Substitutions in a Nanobody Designed Against a Chitinophaga Protein

The target was the Por secretion system C-terminal sorting domain-containing protein of Chitinophaga sp. CF118.

Target sequence: MYRFDGSTGLSGAAKVVVSPNPASSTLVVSTAPTSGAAKKQAASDGWDIREVRLSDKMGNLLRKQLFPAGTSRATINVEGLKPDVYILQTGNGKTFDTQQVIIAR

Starting nanobody, numbered sequentially along the chain: QVQLQESGGGLVQAGGSLRLSCAASGSTSGIFLMGWYRQAPGKEREQVAGILSSGSTNYADSVKGRFTISRDNDTVYLQMNSLKPEDTAVYYCAALALVRGRGYENVRYWGQGTQVTVSS

The two are predicted to dock like this:
């Protein structure tokens, strides 16, 4: 029995780090480091960033950006969005990681 | 498909409390946001409170400090304290899910609604 977890159920672990949060003009989405692996693209993890979506708290899609295979660091422009809570969805082509992000200025 | 069943609405005097429940069933694994919306007669539906799968919460300014959203598995609750006549509305549970189609899409599901009436 799957739980409410923001994913397809079987692969719901968080895979990305978002910074800054709060953000003012840009968000940087990075693959989460494994123990000691840190800065190199984590091919051994098999998780890369293919897509980033940003929605408002009502679920309306505001930004969608695709990235090349192997992307480990993605930058998203959030200028023009009012200060509020937003929903960030980062996809690897198979599953999504979902996080709340704050835009503040 | 996701089904949402609300309960807990009713008539209450101003200053009183109610607790709404929303049970989600069906294909719930893709749900990333559940929340409560309300619609008073002649007005647009507005967001009241939301909770992400991570546990993060958010509230409309008009209910901050009075309402608390919480979650237990696939059931979401709205504790409504210090109720005012202005809170009178039909309250809807909603869920947002990622659903596979030609790509992944955000799909919104609604419950049938439960009436909350606050008398002065």
């Amino acid at each position: 029995m799957y739980r409410f977890d923001g994913s397809t159920g079987l692969s719901g672990a968080a895979k990305v780090v978002v910074s800054p949060n709060p953000a003012s003009s840009t968000l940087v989405v990075s693959t989460a480091p494994t123990s000691g692996a840190a800065k190199k693209q984590a091919a051994s993890d098999g998780w890369d960033i293919r897509e980033v979506r940003l929605s408002d708290k009502m679920g309306n899609l505001l930004r969608k950006q695709l990235f090349p295979a192997g992307t480990s660091r993605a930058t998203i422009n959030v200028e023009g969005l009012k200060p509020d809570v937003y929903i960030l969805q980062t996809g690897n082509g198979k599953t999504f990681d979902t996080q709340q992000v704050i835009i503040a200025r | 498909q996701v089904q949402l069943q609300e309960s807990g609405g009713g008539l209450v005097q101003a200053g009183g409390s109610l607790r709404l429940s929303c049970a989600a069933s069906g294909s719930t694994s893709g749900i990333f946001l559940m929340g409560w919306y309300r619609q008073a007669p002649g007005k647009e539906r507005e967001q009241v409170a939301g909770i992400l799968s991570s546990g993060s919460t958010n509230y409309a300014d008009s209910v901050k400090g009075r309402f608390t959203i919480s979650r237990d598995n696939d059931t979401v609750y709205l504790q409504m304290n210090s109720l005012k006549p202005e809170d009178t509305a039909v309250y809807y549970c909603a869920a947002l899910a990622l659903v596979r189609g030609r790509g992944y899409e955000n799909v919104r599901y609604w419950g049938q609604g439960t009436q909350v009436t606050v008398s002065s």

All structures and outcomes below were predicted by computation, and none was tested experimentally.

1. The first candidate changed binder Asn106 to Trp in CDR3 and, modelled with the target, was seemingly a much weaker binder than its parent, the starting design. Asn106 had hydrogen-bonded to target Gln89, whereas the candidate had no reliable placement on the target. An indole ring may have been too bulky for a site that held a small amide.

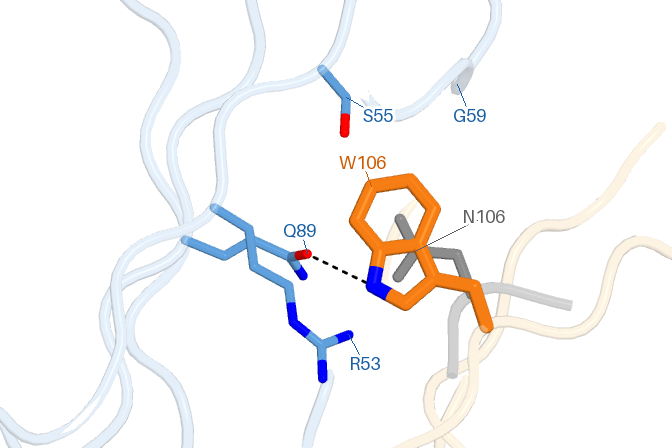
Binder Asn106 (gray) to Trp (orange), with target Arg53, Ser55, Gly59 and Gln89 (blue). Here and below, any dashes link polar atoms that lie close in one sampled model; the text counts only contacts that most of the models share.

2. Tyr104 to Trp, also in CDR3, appeared to have little effect on predicted binding, and the parent was kept. Like tyrosine, tryptophan lay against target Phe96 and hydrogen-bonded through its backbone to target Arg53. It gave up contact with target Thr8 and Lys94, including a bond to the Lys94 backbone, which suggested that an aromatic ring beside Phe96 mattered more.

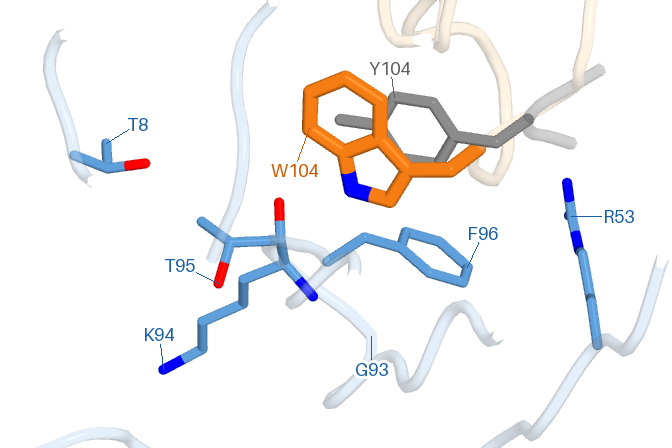
Binder Tyr104 to Trp, with target Thr8, Arg53, Gly93, Lys94, Thr95 and Phe96.

3. After Phe32 to Leu in CDR1, with Leu52 to Tyr and Thr57 to Lys in CDR2, the binder was predicted to hold the target more loosely than the parent did. Phe32 had covered target Ile87, Gln89 and Thr98, while Leu52 met target Gln100 and Thr57 grazed it. The candidate's position was uncertain, and the loss could not be assigned to one substitution.

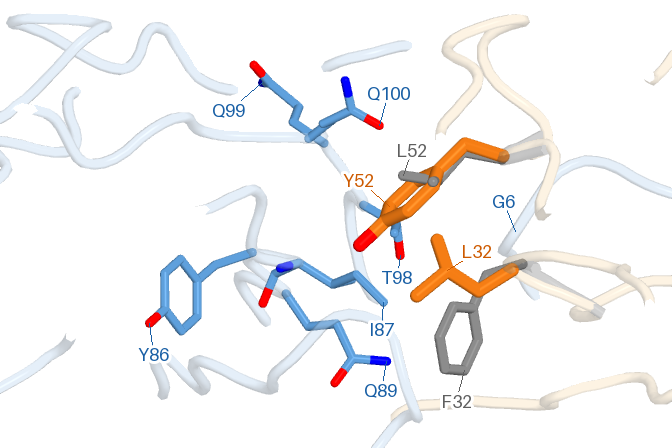
Binder Leu52 to Tyr and Phe32 to Leu, overlaid on the parent's pose near target Ile87, Gln89, Thr98 and Gln100.

4. Phe32 to Tyr, together with Val107 to Lys in CDR3, probably left the binder gripping far more tightly in the model, and this candidate became the parent. Tyr32 covered the same target residues as Phe32, and neither residue at binder position 107 made steady contact, so local contacts did not explain the gain. Elsewhere, binder Leu33 reached target Ile87, binder Tyr37 hydrogen-bonded to the backbone of target Lys57, and the backbone of binder Thr57 bonded to target Gln100. Binder Asn106 lost its bond to target Gln89.

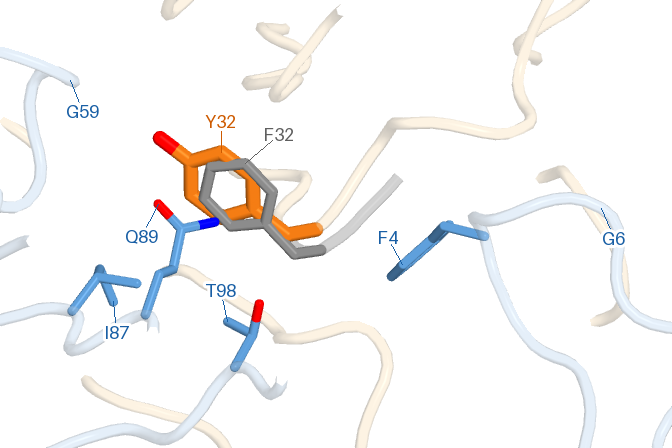
Binder Phe32 to Tyr, with target Gly59, Ile87, Gln89 and Thr98.

5. The predicted result of Tyr32 to His was a large setback. Tyrosine had rested on the strand residues Ile87, Gln89 and Thr98 of the target, but with histidine no dependable complex emerged. The smaller, more polar ring was probably a poor cover for this partly hydrophobic surface.

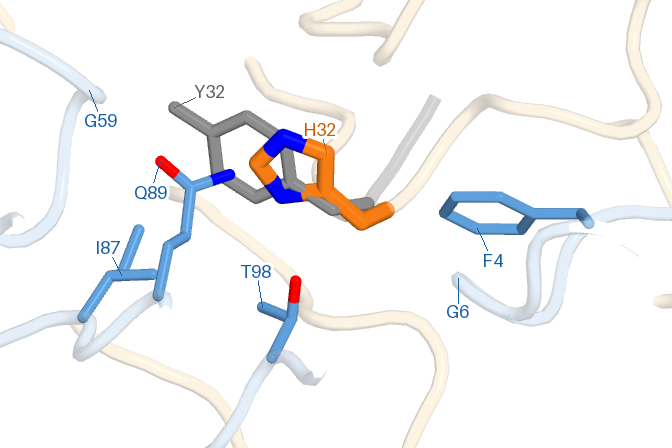
Binder Tyr32 to His, with target Gly59, Ile87, Gln89 and Thr98.

6. The candidate combining Ile51 to Leu in CDR2 with Leu98 to Arg and Tyr104 to Leu in CDR3 was modelled as a much weaker binder, of uncertain orientation. In the parent, Ile51 had touched target Phe4, Leu98 had lain against target Arg53 and Phe96, and Tyr104 had also met Phe96. A positive charge beside Arg53 or the loss of the aromatic ring could have been costly, but the effects were not separable here.

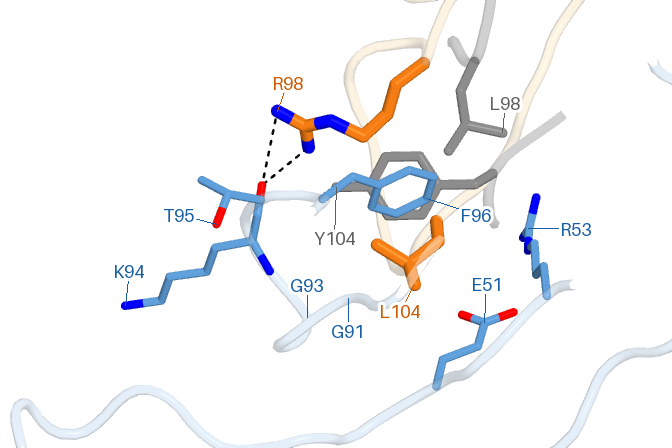
Binder Tyr104 to Leu and Leu98 to Arg, with target Glu51, Arg53, Lys94 and Phe96.

7. Asn58 to Phe, in CDR2, appeared to improve predicted binding and was carried forward. Asparagine had touched target Val85 and hydrogen-bonded to target Gln100. Phenylalanine gave up that bond and lay against both Val85 and target Lys57, whose long hydrocarbon stem plausibly suited a ring. Binder Gln47 gained a bond to the Lys57 backbone and contact with target Met58, and binder Tyr32 reached target Phe96. Binder Leu33, Tyr37 and Leu52 lost their respective links to target Ile87, Lys57 and Gln99.

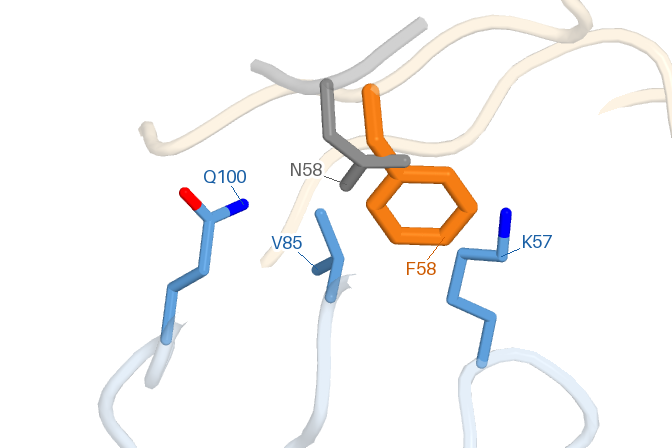
Binder Asn58 to Phe, with target Lys57, Val85 and Gln100.

8. After Tyr104 to Leu alone, the binder was expected to hold on far more loosely than the parent. Tyrosine had nestled among target Glu51, Gly91, Gly93, Thr95 and Phe96, hydrogen-bonding to the target backbone from Asn92 to Thr95. Leucine kept only the Phe96 contact. Binder Tyr32 also lost touch with Phe96, although binder Arg100 gained a bond to the backbone of target Lys94. Since tryptophan had been tolerated earlier, the site seemed to need a large aromatic side chain, with hydrophobicity alone being insufficient.

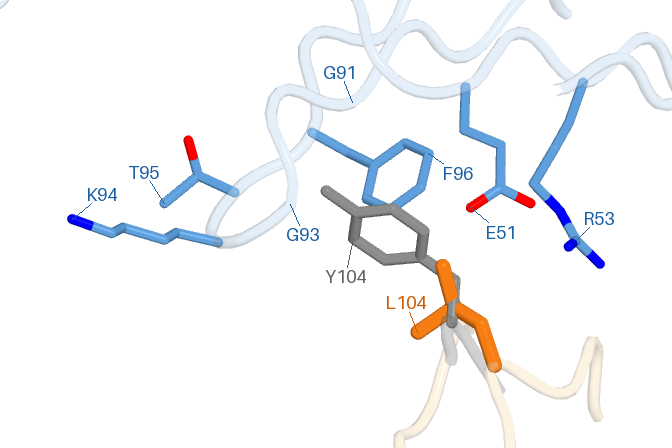
Binder Tyr104 to Leu, with target Glu51, Gly91, Gly93, Lys94, Thr95 and Phe96.

9. Gly30 to Leu and Ile31 to His in CDR1, with Ile51 to Trp, probably left binding much weaker in the model, and the parent stood. Binder position 30 still grazed target Phe96, and positions 31 and 51 still met target Phe4. The losses lay farther away, in the hydrogen bonds from binder Thr57 to target Gln100 and from binder Tyr104 to target Asn92. The added bulk may have nudged the loops out of alignment.

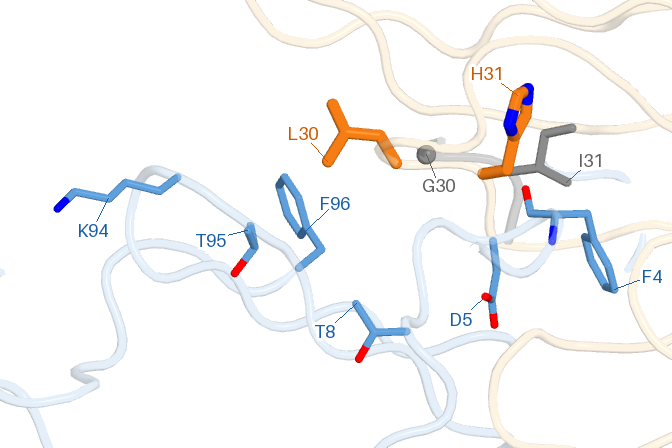
Binder Ile31 to His and Gly30 to Leu, with target Phe4, Asp5, Thr8 and Phe96.

10. For Ser56 to Arg, in CDR2, the prediction was a severe setback. The small serine had sat against target Gln100, and with arginine the binder had no well-defined position. There may have been too little room for a long, charged side chain.

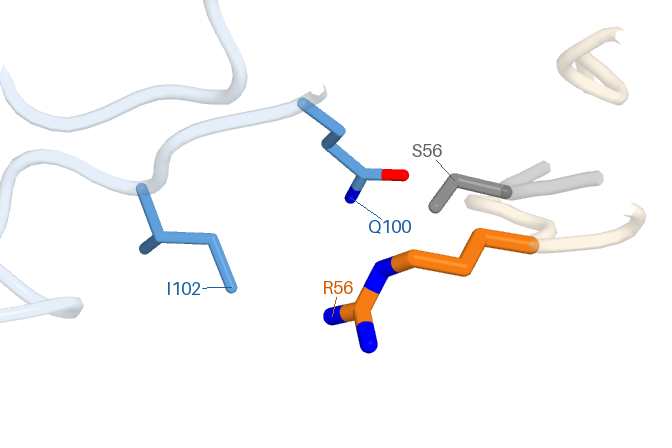
Binder Ser56 to Arg, with target Gln100 and Ile102.

11. The Tyr32 to Arg candidate, modelled with the target, was seemingly a far weaker binder and could not be placed reliably. The parent's tyrosine had spanned target Ile87, Gln89, Phe96 and Thr98. As with histidine, a more polar replacement fared badly, suggesting that this patch preferred a broad, largely nonpolar ring.

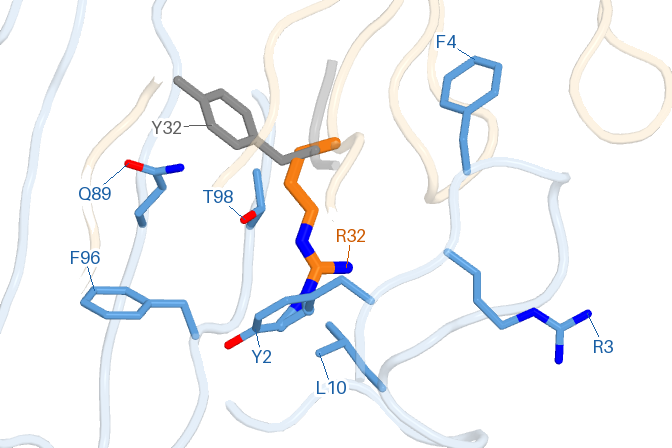
Binder Tyr32 to Arg, with target Phe4, Gln89, Phe96 and Thr98.

12. Ser56 to Asn, Phe58 to Asn and, in CDR3, Arg108 to Val together appeared to leave predicted binding about the same, so the parent was retained. Asn56 only brushed target Gln100, Asn58 kept target Val85 but lost Lys57, and Val108 lacked arginine's hydrogen bond to the backbone of target Met58. The neighboring rearrangements of candidate 7 were reversed, and the restored contacts of binder Leu33, Tyr37 and Leu52 may have offset these losses.

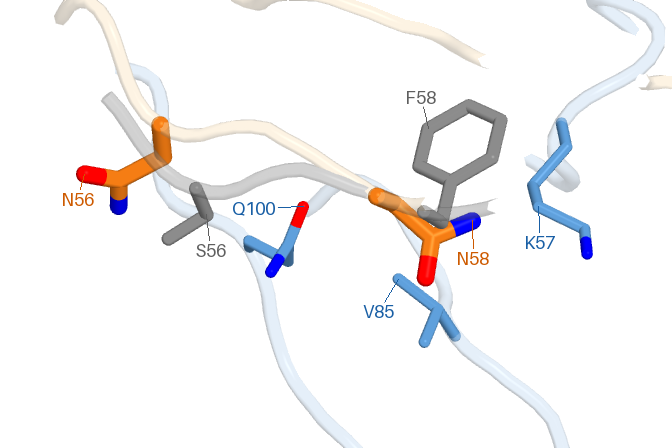
Binder Phe58 to Asn and Ser56 to Asn, with target Lys57, Val85 and Gln100.

13. After Tyr32 to Phe, Phe58 to Tyr and, in CDR3, Leu96 to Arg, the binder was predicted to hold on more tightly, and it became the parent. Leu96 had only skimmed target Met58 and Gly59. Arginine, rich in hydrogen-bond donors, bonded to both their backbones and to target Asn60. Tyr58 kept the ring contacts with target Lys57 and Val85 and added a bond to the Lys57 backbone. Phe32 retained target Ile87 and Gln89, trading Phe96 and Thr98 for Gly59.

Binder Leu33 also gained target Met58 and binder Leu52 gained target Thr98, while binder Tyr104 lost target Glu51, Gly91 and Asn92. Closer engagement of the target's Lys57–Asn60 loop was a plausible cause of the improvement, though no single substitution could be credited.

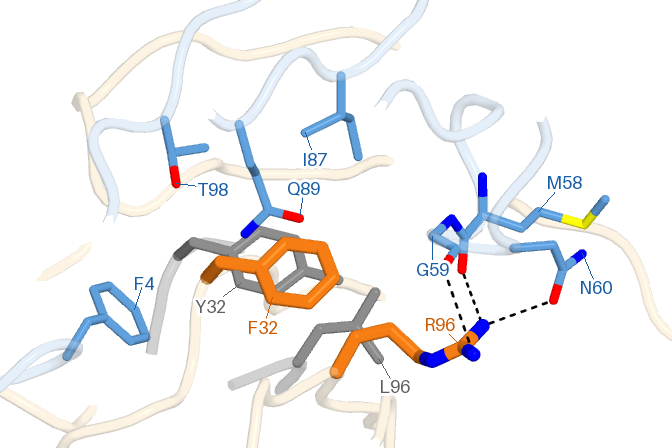
Binder Tyr32 to Phe and Leu96 to Arg, with target Met58, Gly59, Asn60, Ile87 and Gln89.

14. Ile31 to Gln, Arg96 to Lys and Tyr104 to Gly probably left the modelled binder much less tightly attached, and its pose shifted. Gln31 left target Phe4 and hydrogen-bonded to target Thr98 and the Phe96 backbone. Lys96 still touched target Gly59 but made none of arginine's hydrogen bonds, despite having the same charge, and Gly104 made no steady contact. New links from binder Leu33 to target Ile87 and from binder Arg108 to target Met58 evidently did not compensate.

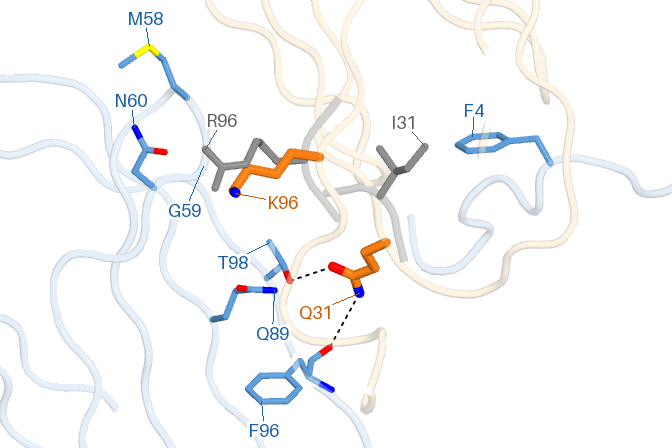
Binder Arg96 to Lys and Ile31 to Gln, with target Phe4, Met58, Gly59, Asn60, Phe96 and Thr98.

15. Taken together, Leu52 to Val, Leu98 to Phe and Asn106 to Tyr were a major predicted setback, yielding no trustworthy complex. Leu52 had reached target Ile87, Thr98 and Gln100, and Leu98 had fitted against target Arg53, Gln89 and Phe96. Asn106 had bonded to the backbone of target Gly59. Valine may have been too short, or either ring too large, as suspected for tryptophan in candidate 1.

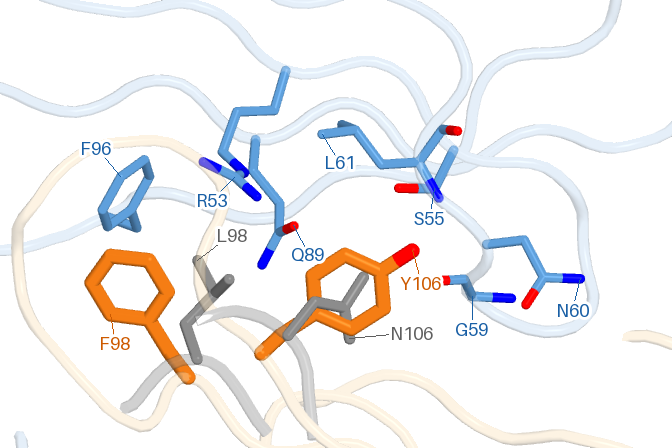
Binder Asn106 to Tyr and Leu98 to Phe, overlaid on the parent's pose near target Arg53, Gly59, Gln89 and Phe96.

16. The candidate carrying Gly30 to Arg, Phe32 to Thr and Arg96 to His was modelled as a much weaker binder with no settled position. Gly30 had only grazed target Asp5, but Phe32 had covered target Gly59, Ile87 and Gln89, and Arg96 had bonded along target Met58 to Asn60. Threonine probably could not cover the same area, and histidine may have lacked arginine's reach.

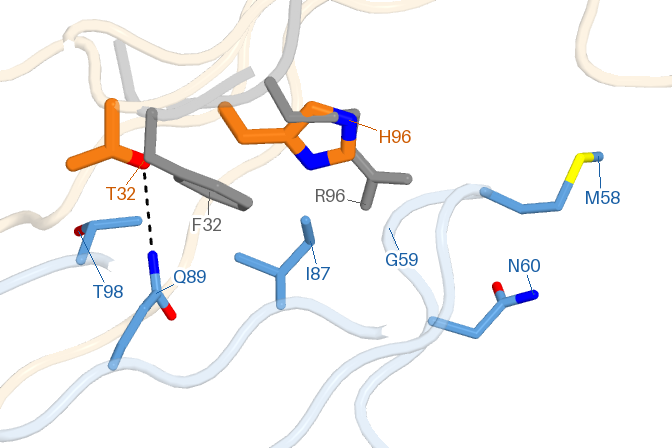
Binder Phe32 to Thr and Arg96 to His, with target Met58, Gly59, Asn60, Ile87 and Gln89.

17. Ser29 to Lys in CDR1, with Tyr104 to Val and Asn106 to Leu, appeared to impair predicted binding greatly and left the pose in doubt. Ser29 had been marginal, brushing target Phe4 and Asp5. Valine removed the ring that had met target Phe96, and leucine lacked the amide suited to bonding with the target's Gly59 backbone. Either loss could have contributed.

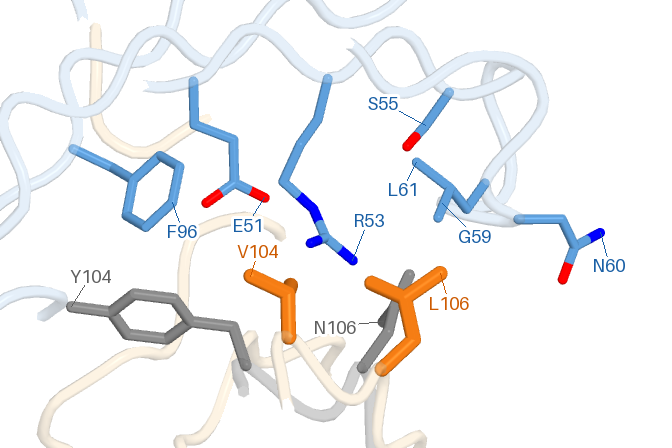
Binder Tyr104 to Val and Asn106 to Leu, overlaid on the parent's pose near target Arg53, Gly59, Asn60 and Phe96.

18. After Thr57 to Val, Tyr58 to Ser and Leu98 to Gly, the binder was expected to hold on far more loosely, and its placement was unreliable. Thr57 had bonded to target Gln100 through its backbone, which valine could in principle also do. The likelier costs were the loss of the ring against target Lys57 and Val85 and of the leucine against target Arg53, Gln89 and Phe96.

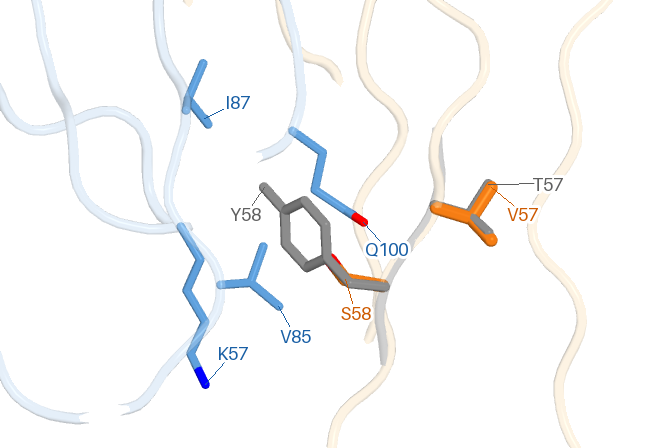
Binder Tyr58 to Ser and Thr57 to Val, overlaid on the parent's pose near target Lys57, Val85, Ile87 and Gln100.

Candidate 13 was the best design overall, with a confidently modelled interface and much stronger predicted binding than the start. Position 32 had returned to phenylalanine, so the net substitutions were Asn58 to Tyr, Leu96 to Arg and Val107 to Lys.

Final sequence: QVQLQESGGGLVQAGGSLRLSCAASGSTSGIFLMGWYRQAPGKEREQVAGILSSGSTYYADSVKGRFTISRDNDTVYLQMNSLKPEDTAVYYCAARALVRGRGYENKRYWGQGTQVTVSS

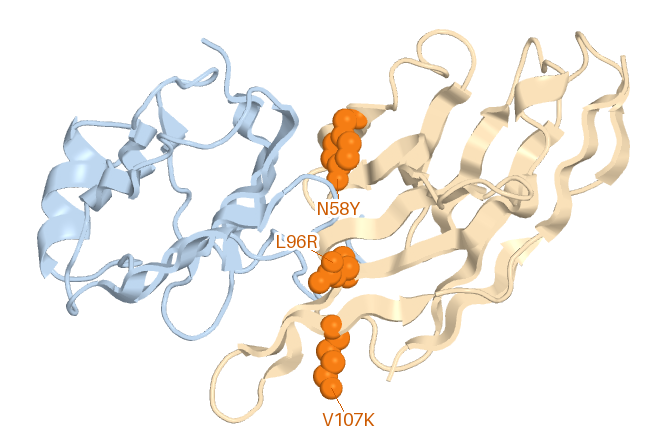
The final complex, with the target pale blue, the binder pale orange and side chains that differ from the start as orange spheres.

Against this target, the predictions favored aromatic side chains at three binder positions: Phe or Tyr at 32 over target Ile87 and Gln89, Tyr or Trp at 104 beside target Phe96, and Tyr or Phe at 58 against target Lys57 and Val85, although Asn58 was tolerated in one combination. The target's Lys57–Asn60 loop seemed to want hydrogen-bond donors for its backbone, supplied by binder Gln47, Tyr58, Arg96 and Asn106. The best design also kept hydrophobic Ile31 and Met34 on target Phe4, Leu52 and Leu98 on the target's strands, and small Ser56 and the Thr57 backbone at target Gln100. Binder Lys107 arrived with the large predicted gain, but its role remained unexplained.

The predictions argued most directly against His or Arg at binder position 32, Arg at 56, Leu at 104 and Trp at 106. Combined substitutions suggested, less certainly, avoiding any nonaromatic residue at 104, bulky or nonpolar residues at 106, and replacements for Leu52, Arg96 or Leu98.